# Mutating a minibinder against a Streptomyces flavin reductase

The target is the flavin reductase component of Streptomyces tropolone 3,7-monooxygenase.

Target sequence: MSSHTPAPGGPTAPPGAPVLPDQAQLRHVLGQFVTGVCAVSTRFDTRSGVRHDAIAVNSFTSVSLDPPLVSMYLRDDSTFLRRVRTSGQWAVSFLGNRARSLVGVLTAPAARRPPVEQAADWAVGPHTGCLVLPDGPGTLECALHLTQALGDHVLVVGRVLGAVGRDHEPLVFHRGAFTEVAPAP

Starting binder: GSYEPGFIEDYAFYQYLEKNFPGLTDEEIKEAGRLYRKYKNADAEDADEKLAELEALLEELKKARQ

Here is the predicted structure of the unmutated complex.
């Protein structure tokens, strides 16, 4: 950085060197922002037929109601990202509290996990054919709208083709850990 | 616990590093993460090679702290 203002009570940067945020402090601060957890899925063609991929993300957000747009961020080296770009479609399943073990499966190395099709009790989304988890608090099926590289991630925007919601409690990710929403009094 | 920067996809690996390799520098963590993602994204044909690269780095880091 060519310029900066030191944080209150923090050290001043040495002259002449770029100053970058401390990575541990950045990770700590970013981890304070609570999120839900999603399984995102896509289908892709192979010579032997249609296959499916899925990963866990917590970068989901809504973008627009008209047109109906949602987004996520995927790492720029993600095999899942390459498959979404090719297929042009994907689905989101908001995860409930009983799906915590699925996150472990979906974040494991691809060569060391069971086939995605066998990792959960999936249903087939009627708009995209992507796998969805109807037992959680919601699912969305999307057509790919655009992608844009942003640092070490790619913004992926989808146009919503279908949406289903249920009154189920969400799985929460906070401070690098899973937790739950406390029941309302 | 590990303070992943808000992205869940690698959280278990960073928790593993923090627990088993305390005191890594940011550059060491970044390099371990890079090798882990190469392993994570490898097809079955390449996965053993990518895992071996990651394990070699982790062994070097462990020895450097003895």
């Amino acid at each position: 950085m060519s310029s900066h203002t030191p944080a209150p009570g923090g050290p001043t940067a040495p002259p002449g060197a770029p100053v970058l945020p401390d990575q541990a402090q950045l990770r700590h601060v970013l981890g304070q922002f609570v999120t839900g957890v999603c399984a995102v899925s896509t289908r892709f063609d192979t010579r032997s037929g249609v296959r499916h991929d899925a990963i866990a993300v917590n970068s989901f957000t809504s973008v627009s109601l008209d047109p109906p747009l949602v987004s996520m961020y995927l790492r720029d080296d993600s095999t899942f990202l390459r498959r979404v770009r090719t297929s042009g479609q994907w689905a989101v399943s908001f995860l409930g509290n009983r799906a915590r073990s699925l996150v472990g499966v979906l974040t494991a190395p691809a060569a060391r996990r069971p086939p995605v099709e066998q990792a959960a009790d999936w249903a087939v989304g009627p708009h995209t054919g992507c796998l969805v988890l109807p037992d959680g608090p919601g699912t969305l099926e999307c057509a790919l709208h655009l992608t844009q590289a942003l640092g070490d991630h790619v913004l992926v925007v989808g146009r919503v083709l279908g949406a289903v919601g249920r009154d189920h409690e969400p799985l929460v990710f906070h401070r690098g850990a899973f937790t739950e929403v406390a029941p309302a009094p | 616990g590990s303070y992943e920067p808000g992205f869940i996809e690698d959280y278990a690996f960073y928790q593993y590093l923090e627990k088993n390799f305390p005191g890594l520098t940011d550059e060491e963590i970044k390099e371990a993460g890079r090798l882990y993602r190469k392993y994570k994204n490898a097809d079955a044909e390449d996965a053993d090679e990518k895992l071996a690269e990651l394990e070699a780095l982790l062994e070097e880091l462990k020895k450097a702290r003895q």

All structures and outcomes here are computed predictions, and none comes from an experiment.

## 1. Y3F and K40S

The starting binder is the baseline until a mutant outperforms it. Its loop residue Tyr3 rests on target Arg27, while Lys40 in helix 2 meets target Thr107, Pro109 and Ala110.

Predicted binding is essentially unchanged. Phe3 only grazes Arg27. Ser40 loses Thr107 but keeps Pro109 and a backbone hydrogen bond to Ala110, which may be enough.

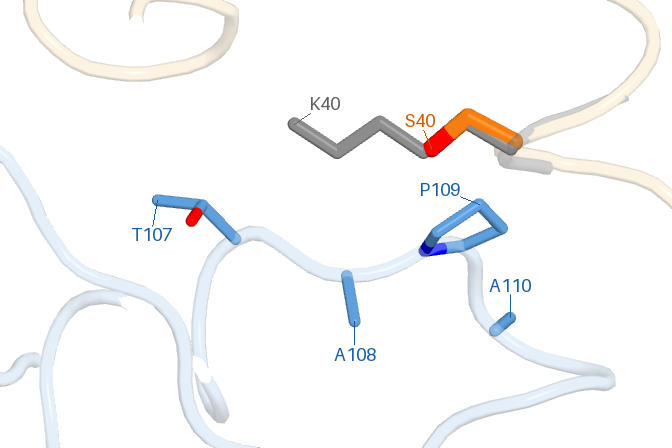
K40S near target Thr107 to Ala110, with the old side chain gray, the new one orange and target residues blue. Dashes in these pictures mark polar contacts in a single prediction; some don't hold up in repeat predictions, and the text doesn't count them.

## 2. F7G and D26L

The binder's loop residue Phe7 lies against target Ser59, Tyr73 and His153. Its Asp26, in helix 2, touches target Gln23 near Asp22.

The modelled interface fares about the same. The binder shifts, Gly7 gives up the ring's contacts, and Leu26 retains Gln23. Relieving repulsion from Asp22 might offset the lost packing.

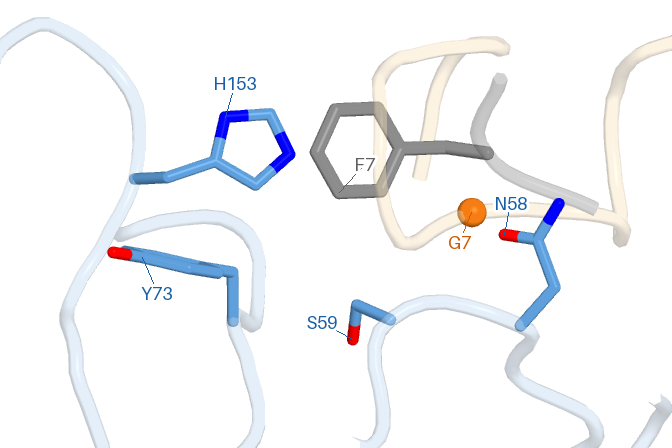
F7G beside target Asn58, Ser59, Tyr73 and His153.

## 3. N41Q

Binder Asn41, in helix 2, hydrogen-bonds to the backbone of target Asp77.

This mutation is predicted to improve binding and joins the baseline. The binder resettles, and Gln41 bonds to the backbones of both Asp77 and Thr79, probably because glutamine carries the same amide one carbon further out.

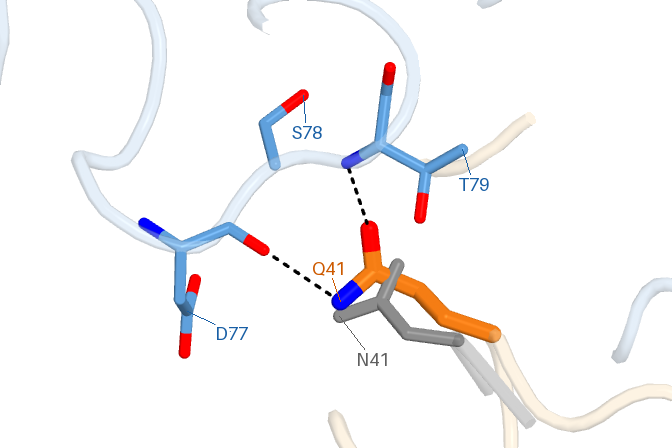
N41Q beside target Asp77, Ser78 and Thr79.

## 4. E4Y, I8L and A44K

Binder Ile8, in helix 1, occupies a hydrophobic patch including target Val37, Ala56, Phe173 and Phe178. In the binder's loops, Glu4 touches target His153 and Ala44 skims target Ala111.

The mutant is a far better predicted binder, and all three mutations carry forward. In an adjusted pose, Tyr4 meets target Gly31, Phe173 and Gly176, Leu8 adds target Val57, and Lys44 settles against Ala111. Closer packing probably helps, though no single mutation can take the credit.

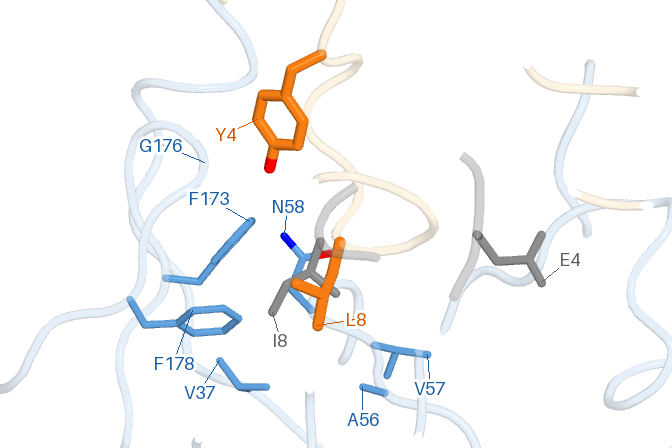
I8L and E4Y among target Val37, Val57, Phe173, Gly176 and Phe178.

## 5. R37M

Binder Arg37, in helix 2, forms a salt bridge with target Asp77 but also lies against the target's positively charged Arg75.

The modelled interface deteriorates. Met37 touches both residues, while the binder moves and its Ser2 loses contacts. Losing the salt bridge seems to cost more here than removing the repulsion gains.

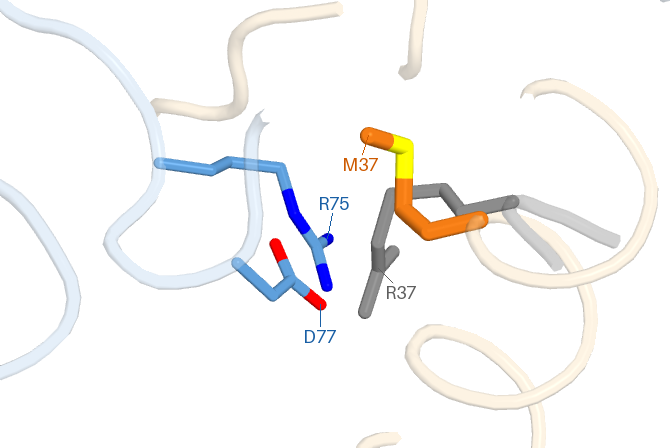
R37M beside target Arg75 and Asp77.

## 6. S2G

Ser2, in the binder's opening loop, touches target Ala24 and hydrogen-bonds through its backbone to target Arg27.

The mutation is predicted to impair binding. Gly2 loses both contacts and merely brushes target His28, perhaps because glycine leaves the chain end too flexible.

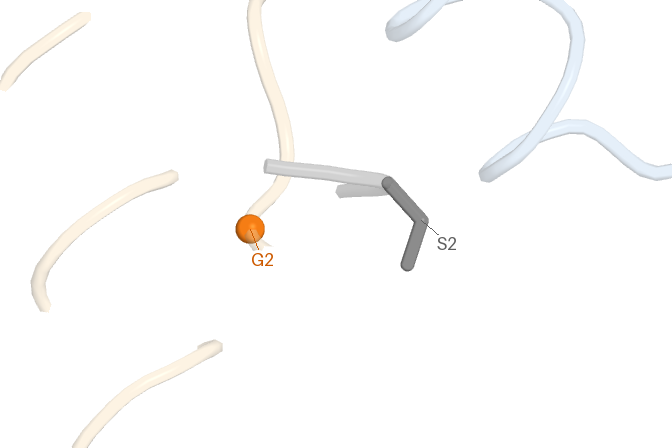
S2G, with the old binder laid onto the new pose.

## 7. G6V and R37M

The binder's loop residue Gly6 offers only a backbone hydrogen bond to target Asn58. Its Arg37 pairs with target Asp77 beside Arg75.

The modelled interface improves, making this the new baseline. Val6 keeps the hydrogen bond and adds packing against target Arg27 and Leu30, while Met37 lies along target Arg75, Asp77 and Ser78. Since R37M alone is unfavorable, valine's added nonpolar surface likely supplies the gain.

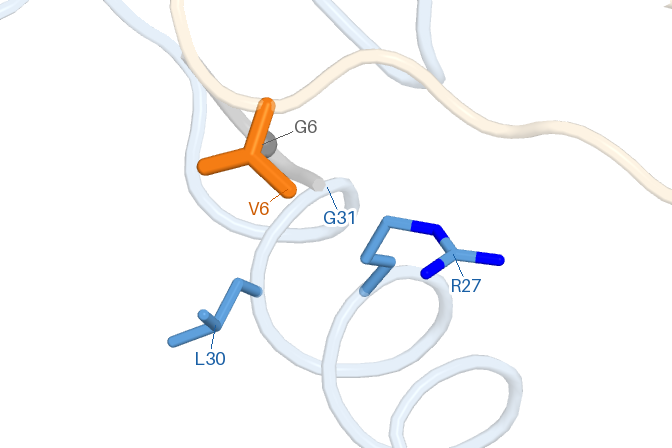
G6V near target Arg27, Leu30 and Gly31.

## 8. M37R and Q41L

Binder Met37 rests on target Arg75, Asp77 and Ser78. One turn along, Gln41 hydrogen-bonds to target Asp77 and Thr79.

This is a far poorer predicted binder. Arg37 regains its salt bridge and its repulsion, while Leu41 simply touches Asp77. Leucine's side chain cannot hydrogen-bond, making it the likelier cause, although neither mutation is tested alone here.

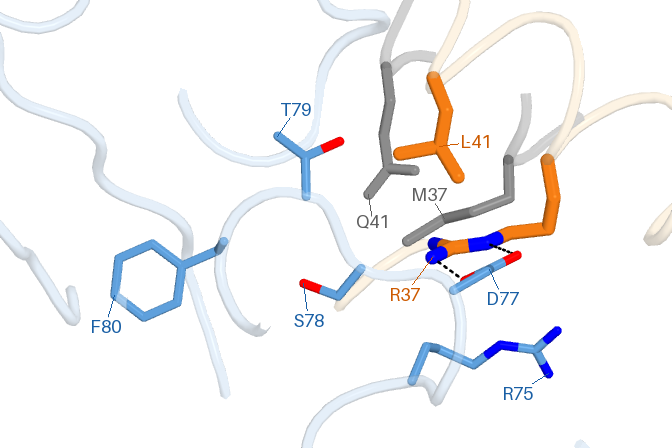
M37R and Q41L near target Arg75 and Asp77 to Phe80.

## 9. R34E

Binder Arg34, in helix 2, forms salt bridges with target Asp76 and Asp77, close to Arg75.

Reversing the charge is predicted to impair binding. Glu34 loses those bridges and scarcely reaches Arg75, suggesting that the aspartates matter more at this position.

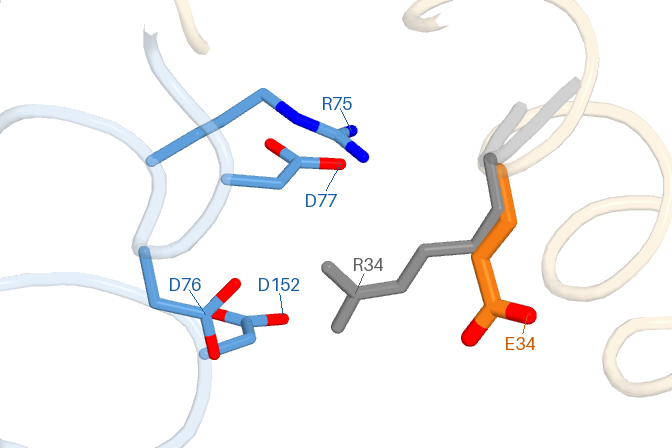
R34E near target Arg75, Asp76, Asp77 and Asp152.

## 10. E9W and M37Y

Binder Glu9, in helix 1, fits against target Leu74 and Arg75, hydrogen-bonding to the latter's backbone. Binder Met37 touches target Arg75, Asp77 and Ser78.

The modelled interface deteriorates sharply. Tyr37 keeps methionine's partners, but Trp9 only skims target Asn58 and His153, and binder Arg34 loses its salt bridges. The bulky rings may disrupt this polar network.

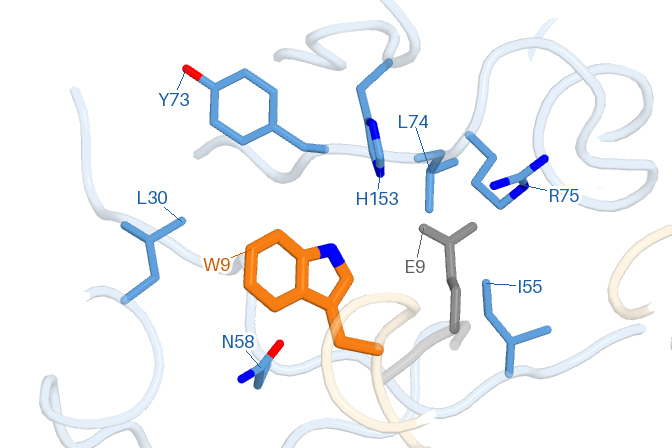
E9W near target Asn58, Leu74, Arg75 and His153.

## 11. D10G

Binder Asp10, in helix 1, makes a salt bridge with target Arg75.

The mutant is a poorer predicted binder. Gly10 has no lasting target contact, and neighboring Glu9 loses its hydrogen bond to Arg75. The missing charge is a likely cause, and glycine may also loosen the helix.

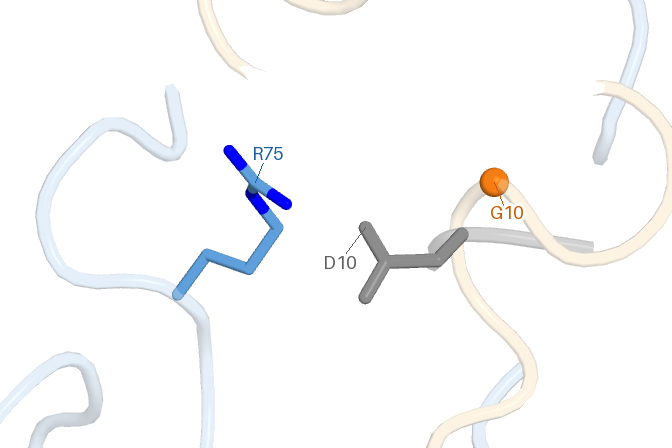
D10G beside target Arg75.

## 12. Y36E, K40A and L51V

In binder helix 2, Tyr36 grazes target Pro109, and Lys40 engages target Thr107, Pro109 and Ala110. Leu51, in helix 3, hardly reaches target Arg112.

Together, the mutations are predicted to impair binding greatly. Glu36 meets Pro109 and bonds to Ala110's backbone, while Val51 stays peripheral. Ala40 touches Ala110 but, unlike the earlier serine, loses the backbone hydrogen bond and Pro109. That loss may contribute, but the effects cannot be separated.

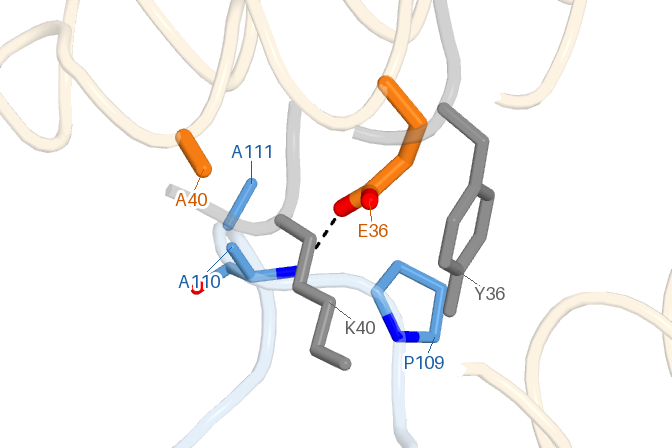
K40A and Y36E near target Pro109 to Ala111, with the old binder laid onto the new pose.

## 13. P5M and D10S

The binder's loop residue Pro5 sits against target Gly176, and its Asp10 pairs with target Arg75.

The result is a much poorer predicted binder. Met5 trades Gly176 for a backbone hydrogen bond to target Asn58, its neighbors Tyr4 and Val6 lose some packing, and Ser10 finds no stable partner. A less rigid loop plausibly compounds the lost salt bridge.

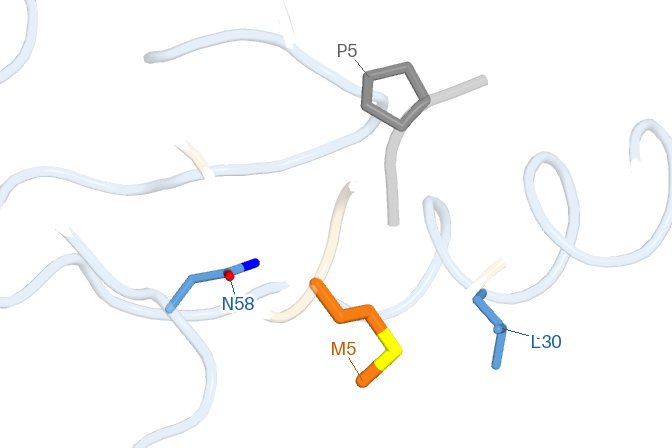
P5M near target Leu30 and Asn58, with the old binder laid onto the new pose.

## 14. D26E, M37R and Q41N

Along binder helix 2, Asp26 bonds to target Gln23's backbone, Met37 touches target Arg75, Asp77 and Ser78, and Gln41 engages target Asp77 to Thr79.

The modelled interface deteriorates. Glu26 and Arg37 gain salt bridges to target Arg27 and Asp77, respectively, but the Gln23 bond goes and repulsion from Arg75 returns. Asn41 keeps only the bonds to the target backbone, so its shorter reach may share the blame.

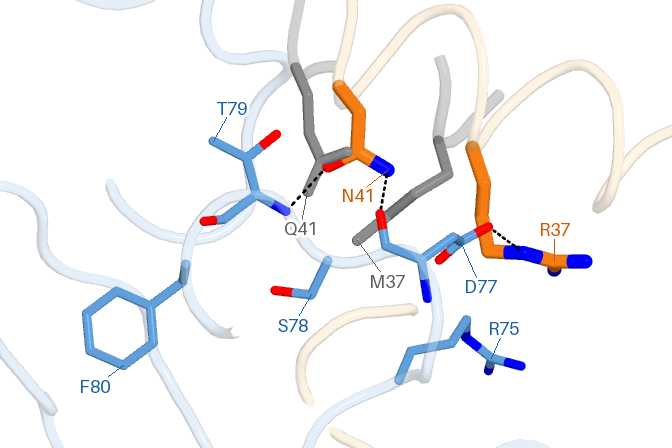
Q41N and M37R near target Arg75 and Asp77 to Phe80.

## 15. P5Y and L8T

Binder Pro5 touches target Gly176, while Leu8 nestles against target Val37, Ala56 to Asn58, Phe173 and Phe178.

This pair is predicted to impair binding severely. Tyr5 meets target Arg27 instead. Thr8 hydrogen-bonds to the target backbone from Ala56 to Asn58 but loses packing with Val37, Ala56 and Val57. Polar bonds seem a poor substitute here, though losing the proline may also matter.

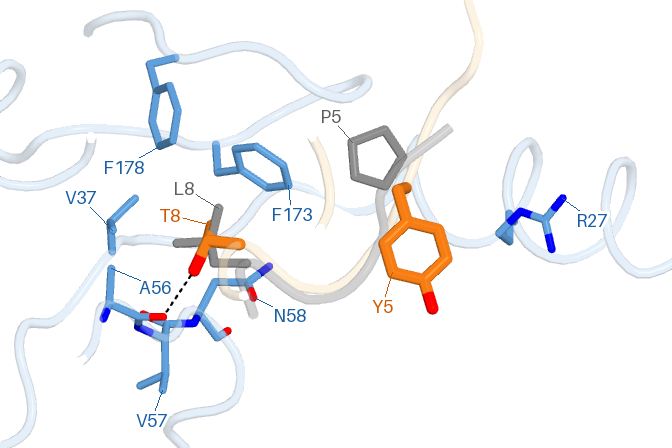
L8T and P5Y among target Arg27, Val37, Ala56 to Asn58, Phe173 and Phe178.

## 16. E9F and A12L

In binder helix 1, Glu9 holds target Leu74 and Arg75, and Ala12 lightly touches target Thr107.

The modelled interface deteriorates badly. Neither new residue keeps a consistent target contact, and the binder shifts, costing its Tyr4 packing. As with tryptophan, a ring at position 9 cannot replace glutamate's hydrogen bond, which may explain part of the decline.

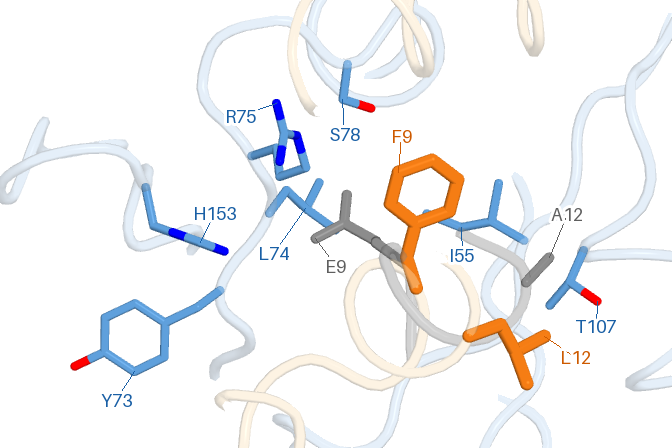
E9F and A12L near target Leu74, Arg75, Thr107 and His153.

## The best design

Mutant 7 is the best overall and a far better predicted binder than the start. It carries E4Y, G6V, I8L, R37M, N41Q and A44K, and its interface is modelled with confidence.

Final binder: GSYYPVFLEDYAFYQYLEKNFPGLTDEEIKEAGRLYMKYKQADKEDADEKLAELEALLEELKKARQ

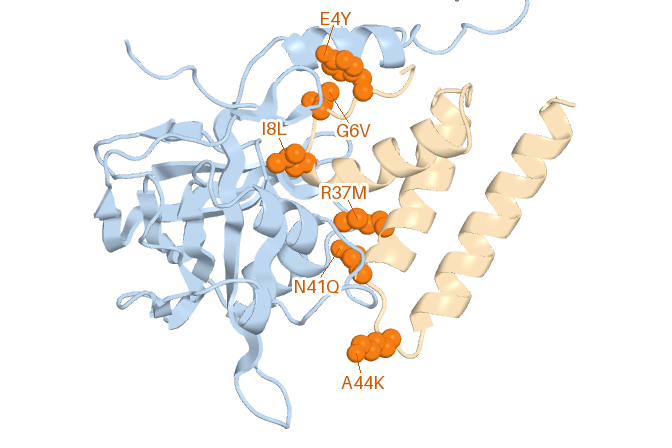
The final complex, with the target pale blue, the binder pale orange and mutated side chains as orange spheres.

## What this target wants

The predictions favor nonpolar packing near the binder's N-terminus: Val6 against target Arg27 and Leu30, and Leu8 against target Val37, Phe173 and Phe178, both with backbone bonds to target Asn58. Binder Tyr4, Pro5 and Tyr11 extend this surface.

Elsewhere they favor polar partners: acidic binder residues 9 and 10 for target Arg75, Arg34 for target Asp76 and Asp77, and Gln41's long amide for target Asp77 and Thr79. Binder position 40 appears to accept lysine or serine, both of which preserve the backbone bond to target Ala110. Methionine at binder position 37 shows no benefit of its own.

The predictions argue against glycine at binder positions 2 and 10 and an acid at 34. More tentatively, since these come in combinations, they disfavor replacing Pro5, threonine at 8, aromatic rings at 9, alanine at 40, and leucine or asparagine at 41.